Interviewer: A phenylalanine is the lone aromatic residue in a site rich in acidic side chains on our target, nucleoid-associated protein GX032_00395 from Mycoplasmatota bacterium.

The target sequence is: MNMQAMMQQAQKIQKEIAKAKNEINDKEFEITKSFITVKANGKKEIIKLNINEKNLNEEDIDILEDLLTVTINELFKKIDQETESKLGKYGIGSLGF

The starting minibinder, 84 residues long, is: SEEERARAAEREIRSILGTGLLDLVPPRQIRRLARHIARLGEEEGEEILDSLRSEVVDVEAIEDPAERRAMAWELMFRLAQMNQ

The two are predicted to dock like this:
């Protein structure tokens, strides 16, 4: 394989990687845990956060904070798993974002 | 009396939480659930205790300490809302 053919192949792979990254970035992910629903895109930008519980008061704020933290981290783990699934074959995975 | 039932419920809740979850749950959540149970009829209160017994097993199995604590707190909160 000559130098020109190697460069064309590298450009093709680079375009494939860019396309896969864009598809992940645009994809929406959602998780519900108890009364919390969180939606984010593949860039880990939170699009919507819903708290579906009307009996929360001041003494319940720590419960809410804990549940939010766990729920958001689980959502981001789901995004990382999708990234590995789509980009793992290129040697990039979720750390490449 | 309601007070006697609340104290009995609190003892039962602590027994159910056991060595696995008792240290994770603030006493105020235990008292809140116990008072809720004490206000209900015997059958309704026992249904809540049975739910606690069943769900504690799943919460104890959670490996991540932060998730385990959050789900233990959520369980106590949710059961205190049951039958309202």
């Amino acid at each position: 394989m000559n130098m020109q053919a190697m460069m064309q192949q590298a450009q093709k792979i680079q375009k494939e990687i860019a396309k896969a990254k864009n598809e992940i970035n645009d994809k929406e992910f959602e998780i519900t845990k108890s009364f919390i629903t969180v939606k984010a895109n593949g860039k880990k930008e939170i699009i919507k956060l819903n708290i579906n519980e009307k009996n929360l008061n001041e003494e319940d704020i720590d419960i809410l904070e804990d549940l939010l933290t766990v729920t958001i981290n689980e959502l981001f783990k789901k995004i990382d798993q999708e990234t590995e699934s789509k980009l793992g074959k290129y040697g990039i995975g979720s750390l490449g974002f | 009396s309601e007070e006697e039932r609340a104290r009995a419920a609190e003892r039962e809740i602590r027994s159910i939480l056991g060595t696995g979850l008792l240290d994770l749950v603030p006493p105020r959540q235990i008292r809140r659930l116990a008072r809720h149970i004490a206000r209900l009829g015997e059958e309704e209160g026992e249904e809540i205790l049975d739910s606690l017994r069943s769900e504690v097993v799943d919460v104890e199995a959670i490996e991540d300490p932060a998730e385990r604590r959050a789900m233990a707190w959520e369980l106590m909160f949710r059961l205190a809302q049951m039958n309202q």

How do they meet?

Designer: The binder's fourth helix lies against the target's Phe35 and the helix carrying Ile63, Asp66 and Val70, while its second helix reaches target Glu59, Asp60 and Asp62. All structures and outcomes here are computed, with nothing measured in a lab.

Interviewer: Does the binder hold the target better or worse with Glu74→Ala and Gln81→Thr?

Designer: Better, by prediction, and this becomes the working design. On the fourth helix, Ala74 gives up a hydrogen bond to target Ser34, and Thr81 rests against target Asn55 where glutamine made a hydrogen bond. Binder Glu67 also gains packing against target Lys33. Closer packing may outweigh the lost bonds, but neither mutation can be credited alone.

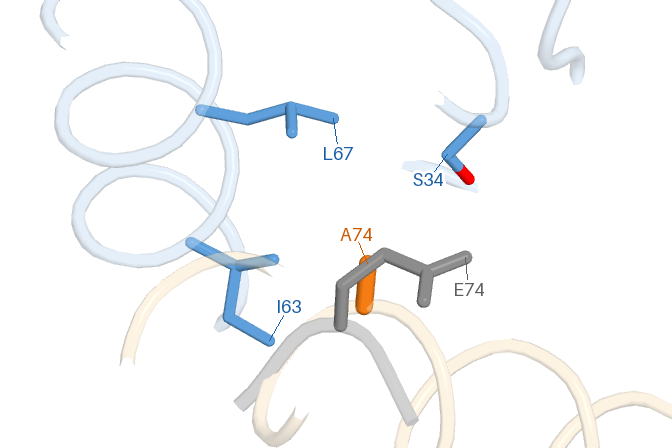
Glu74→Ala is shown with the old side chain gray, the new one orange, and target Ser34, Ile63 and Leu67 blue. Each close-up shows one of several predicted models, with close polar atoms joined by dashes; the text goes by what most predictions agree on, which may be fewer bonds.

Interviewer: How does Arg69→Phe affect the favorability of binding?

Designer: It goes down sharply in the prediction. Arg69, on the fourth helix, forms a salt bridge with target Asp66, and the variant has no reliable placement. An uncharged ring presumably cannot replace that pairing.

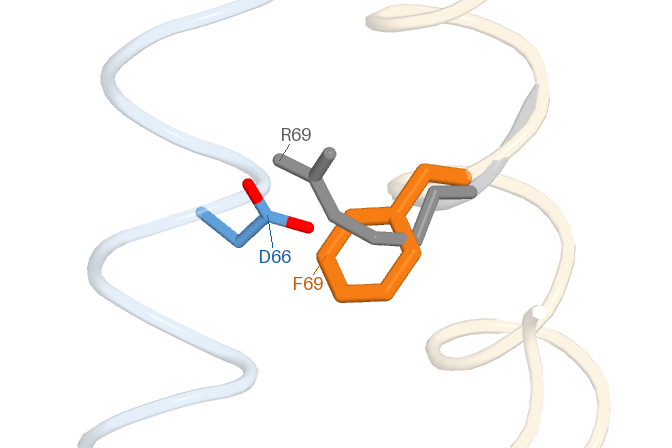
Arg69→Phe is overlaid on the earlier pose beside target Asp66.

Interviewer: How does Thr81→Ser compare with the working design in affinity?

Designer: It is predicted to fall short. Threonine leans on target Asn55, whereas serine keeps no lasting contact, probably because it lacks the methyl group.

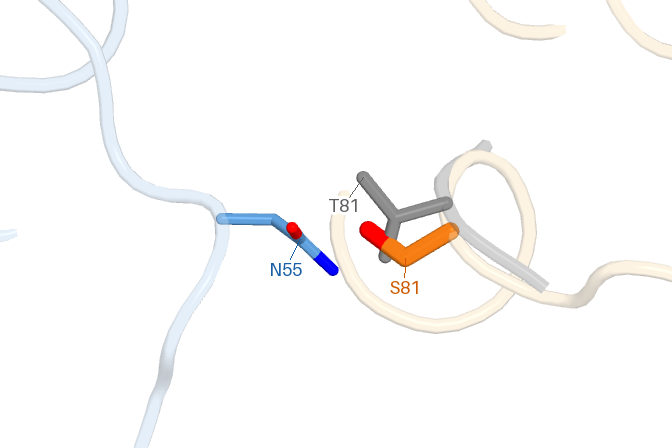
Thr81→Ser is shown with target Asn55.

Interviewer: True or false: Ser51→Ala, Val56→Ile and Met71→Arg together weaken binding.

Designer: True, and the predicted loss is large, with no dependable binding position. Binder positions 51 and 56, on the third helix, have no steady target contact to lose, but Met71 on the fourth lies against target Lys33. Arginine may repel that lysine, though the trial doesn't isolate it.

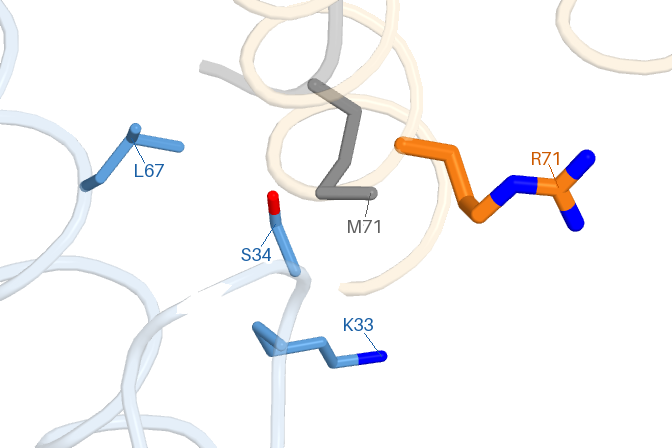
Met71→Arg is shown with target Lys33, Ser34 and Leu67.

Interviewer: Will Ala66→Phe, Ala74→Ile and Phe77→Asn let the binder engage more strongly?

Designer: No, far less strongly by prediction, and its placement becomes uncertain. Both fourth-helix alanines only graze the target, while Phe77 nestles among target Phe35, Glu53, Leu56, Asp60 and Ile63. Losing that ring, crowding the alanine sites, or both could be responsible.

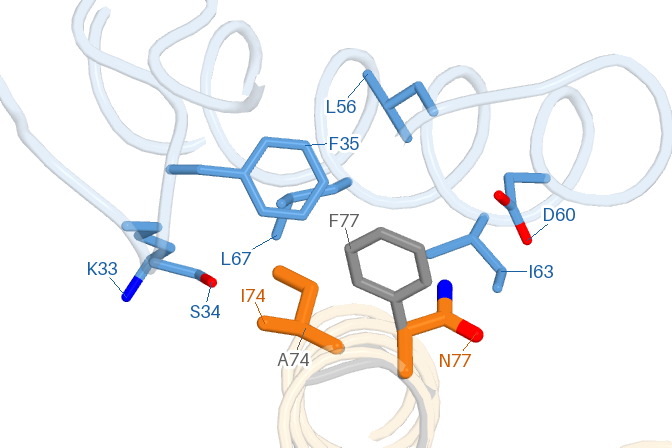
Phe77→Asn and Ala74→Ile are overlaid on the earlier pose near target Ser34, Phe35, Leu56 and Ile63.

Interviewer: Is Trp73→Phe better, worse or the same?

Designer: Worse, as modelled. On the fourth helix, tryptophan covers target Asp62, Ile63 and Asp66, and the smaller ring misses Asp62. Binder Ala74 gains packing with target Leu67, but binder Glu67 loses its packing with target Lys33. Reach seems to matter here.

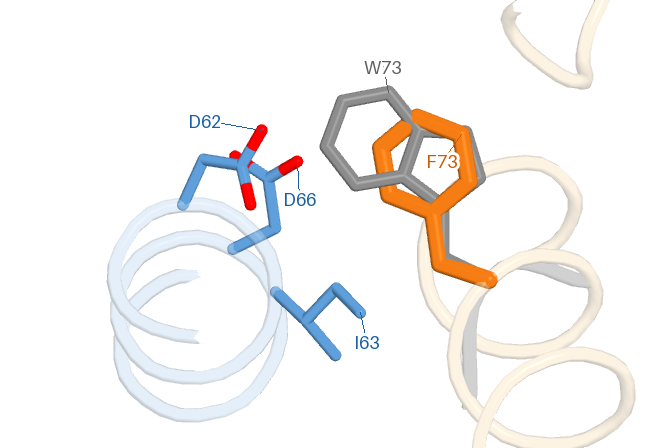
Trp73→Phe is shown with target Asp62, Ile63 and Asp66.

Interviewer: Suppose I order Trp73→Arg, Ala74→Glu and Phe77→Arg together. Does binding improve or drop?

Designer: Neither; it is predicted to be about the same, so the working design stays. Arg73 trades packing for salt bridges with target Asp62 and Asp66, and binder Glu74 hydrogen-bonds to target Ser34. Arg77 pairs with target Glu53 but loses touch with Phe35. Gains and losses may cancel.

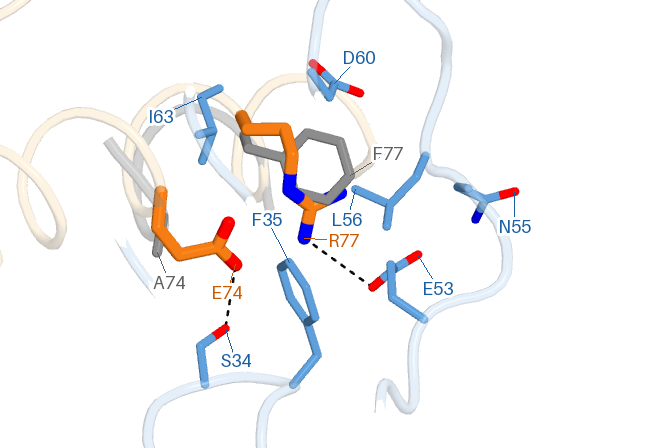
Phe77→Arg and Ala74→Glu are shown with target Ser34, Phe35, Glu53 and Leu56.

Interviewer: What does Ala70→Gly do to the favorability of binding?

Designer: It falls steeply in the model. Ala70 sits against target Asp66, Leu67 and Val70, and without it no convincing complex emerges. Glycine removes the contacting methyl group and may also loosen the fourth helix.

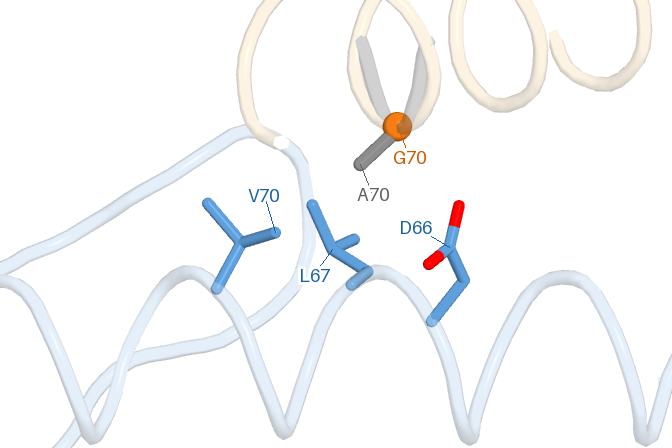
Ala70→Gly is overlaid on the earlier pose near target Asp66, Leu67 and Val70.

Interviewer: How does Glu67→Gln with Phe77→Ser measure up to the working design?

Designer: Its predicted affinity falls far short, with no clear docking position. Glutamine cannot keep binder Glu67's salt bridge to target Lys33, and serine is too small to fill the ring's place by target Phe35 and Leu56. Either loss could matter.

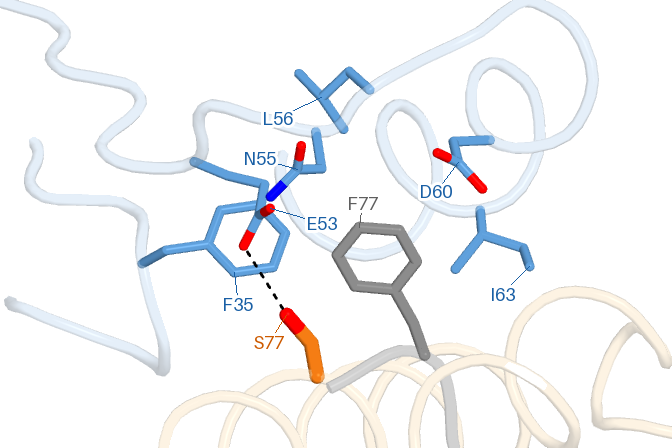
Phe77→Ser is shown with target Phe35, Leu56 and Ile63.

Interviewer: True or false: with Ala74→Ser, the binder no longer binds as well.

Designer: True, it is expected to bind much less well. Alanine only brushes target Ser34, Ile63 and Leu67, yet the serine variant cannot be placed reliably. Those light contacts don't explain so large a drop.

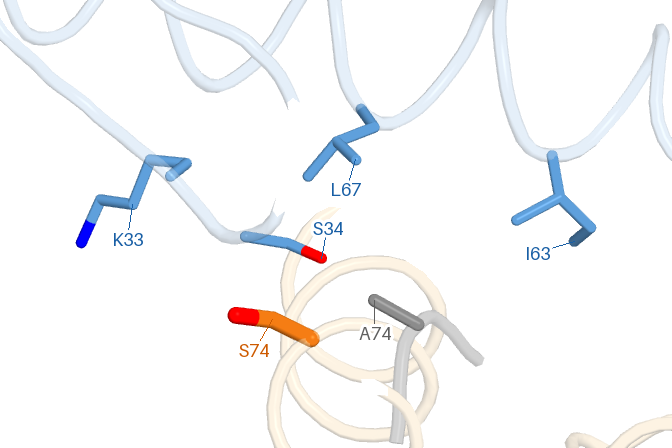
Ala74→Ser is shown with target Ser34, Ile63 and Leu67.

Interviewer: Will Gln29→Glu and Glu67→Arg give a stronger hold?

Designer: No, a far weaker one is predicted, and the binding position is unresolved. Gln29, on the second helix, skims target Ile63 near the acidic cluster, and binder Glu67 pairs with target Lys33. Each mutation could bring like charges together.

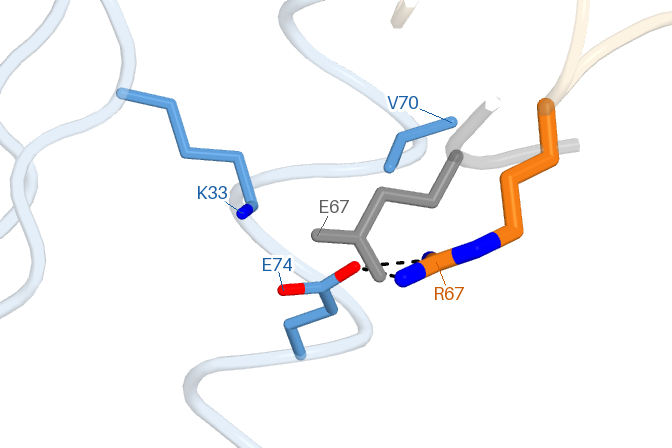
Glu67→Arg is shown with the target's Lys33, Val70 and Glu74.

Interviewer: Is Arg32→Trp with Glu67→Ala better, worse or the same?

Designer: Much worse by prediction, with no trustworthy arrangement. The pair removes the charges behind salt bridges on both contacting helices, from Arg32 to target Glu59 and Asp60 and from Glu67 to target Lys33. Their shares in the loss can't be separated.

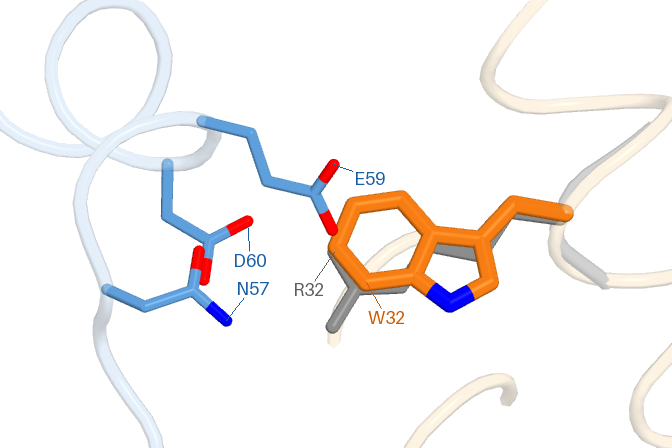
Arg32→Trp is overlaid on the earlier pose near target Asn57, Glu59 and Asp60.

Interviewer: Would a variant with Arg69→Tyr and Ala70→Arg bind better or worse?

Designer: Worse; predicted binding drops greatly, and the fit is uncertain. Tyrosine cannot form the salt bridge to target Asp66, and arginine may be too bulky for alanine's place against target Leu67 and Val70.

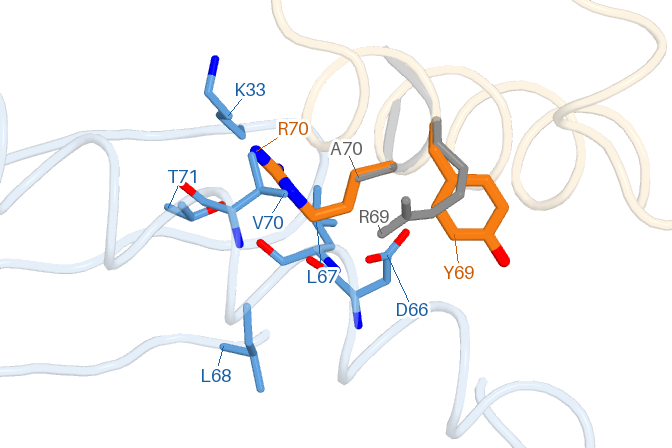
Ala70→Arg and Arg69→Tyr are overlaid on the earlier pose near target Asp66, Leu67 and Val70.

Interviewer: How does Trp73→Arg alone affect the favorability of binding?

Designer: It goes up in the prediction, and the working design takes this mutation. Arginine still lies against target Ile63 but turns tryptophan's packing with Asp62 and Asp66 into salt bridges. Charge pairing apparently outweighs binder Glu67's lost contact with target Val70. This suggests that Ala74→Glu and Phe77→Arg, taken together, offset the benefit earlier.

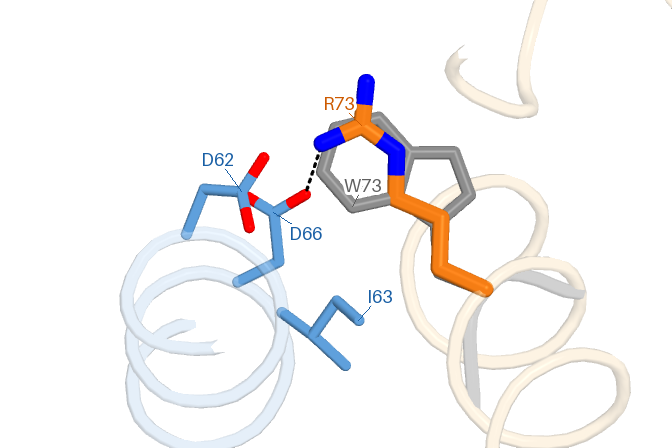
Trp73→Arg is shown with target Asp62, Ile63 and Asp66.

Interviewer: How does affinity compare after Arg28→Lys, Gln29→Lys and Arg32→Leu?

Designer: It falls far below the working design's, as computed. Lys28 pairs with target Glu59 but loses arginine's hydrogen bond to that residue's backbone and its bridge to Asp62. Leu32 gives up bridges to target Glu59 and Asp60, and binder Arg73 slips off target Ile63. Lys29 picks up the backbone bond and bridges to target Asp60 and Asp62, apparently without making up the difference.

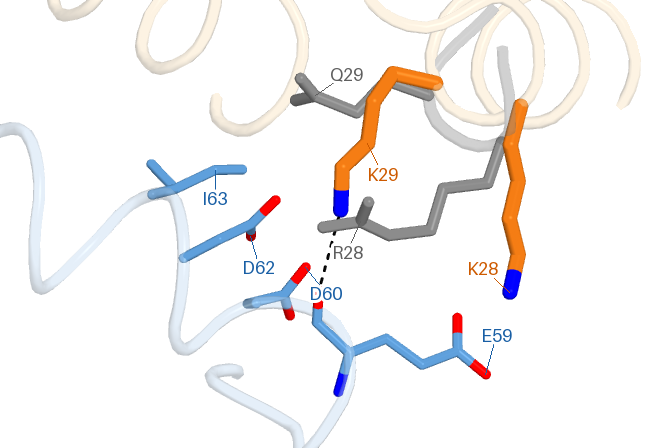
Gln29→Lys and Arg28→Lys are shown with target Glu59, Asp60, Asp62 and Ile63.

Interviewer: True or false: Ala66→Leu, Ala74→Glu and Met82→Arg together weaken binding.

Designer: False; predicted binding improves, and all three join the working design. Leu66 settles against target Val70, a hydrophobic partner that alanine hardly reaches, and binder Glu74 regains its hydrogen bond to target Ser34. Arg82, in a loop, makes no steady contact, like the methionine before it. Binder Arg28 and Thr81 also gain packing with target Glu59 and Asn55, respectively. No single mutation can claim the gain.

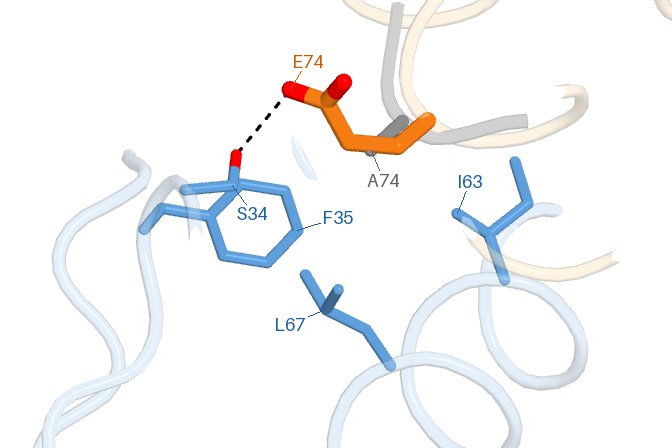
Ala74→Glu is shown with target Ser34, Phe35, Ile63 and Leu67.

Interviewer: Will Val57→Arg and Ala70→Arg let it engage more strongly?

Designer: No, much less strongly in the model, with no settled placement. Val57, on the third helix, has no steady target contact, whereas Ala70 fits against target Asp66 and Val70. Crowding there is plausible, though again arginine isn't tested alone.

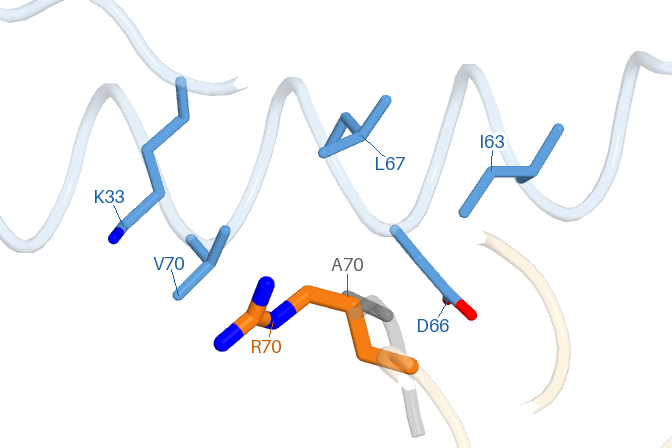
Ala70→Arg is shown with target Asp66, Leu67 and Val70.

Interviewer: Is Arg69→Leu better, worse or the same?

Designer: Worse, by prediction. The salt bridge to target Asp66 gives way to a glancing touch. Along with the phenylalanine result, that points to a need for positive charge here.

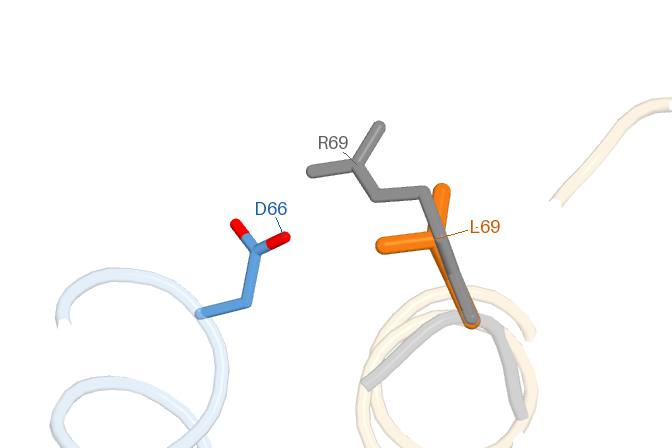
Arg69→Leu is shown with target Asp66.

Interviewer: If I order Arg32→Phe with Leu66→Met, should I expect better or worse binding?

Designer: Expect much worse; the complex cannot be modelled with confidence. Phenylalanine forfeits Arg32's salt bridge to target Asp60, and methionine may fit target Val70 less well than leucine. Either could contribute.

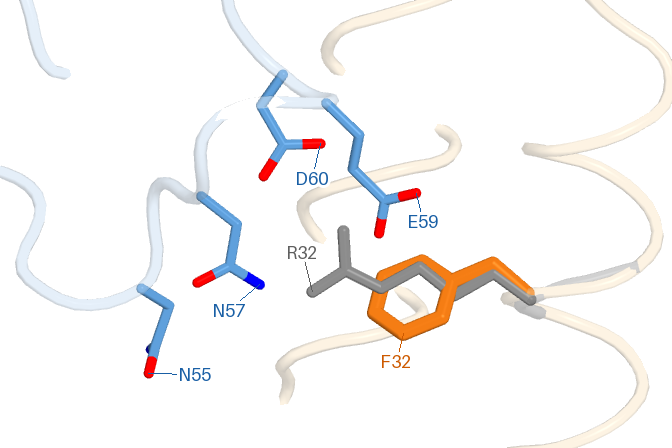
Arg32→Phe is overlaid on the earlier pose near target Asn57, Glu59 and Asp60.

Interviewer: Which design comes out best overall?

Designer: The one carrying Ala66→Leu, Trp73→Arg, Gln81→Thr and Met82→Arg, with position 74 back at its original glutamate. It is predicted to bind far better than the start, with a confidently modelled interface.

Its sequence is: SEEERARAAEREIRSILGTGLLDLVPPRQIRRLARHIARLGEEEGEEILDSLRSEVVDVEAIEDPLERRAMARELMFRLATRNQ

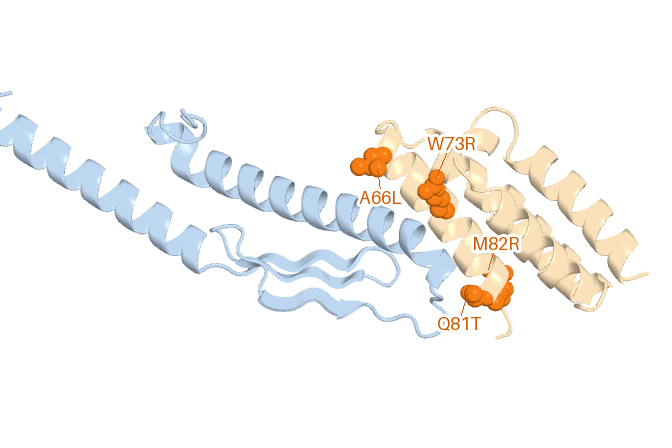
The final complex is shown with the target pale blue, the binder pale orange and the side chains that differ from the start as orange spheres.

Interviewer: What does this target want from a binder?

Designer: The predictions favor arginines facing the target's acidic stretch from Glu59 to Asp66. The evidence is clearest at binder positions 69 and 73, while 28 and 32 change only alongside other mutations. Binder Glu67 supplies the opposite charge for target Lys33.

Around those charges, they favor packing of the appropriate size: alanine at 70 against the target helix, threonine at 81 against target Asn55 and, judging from combined mutations, leucine at 66 by target Val70 and phenylalanine at 77 by target Phe35. Binder position 74 accepts glutamate or alanine, but serine fares badly.

They argue against glycine at 70, uncharged replacements at 69 and a smaller ring at 73. Less directly, they also disfavor arginine at 70 or 71, hydrophobic residues at 32, removing the negative charge at 67 and small polar side chains at 77.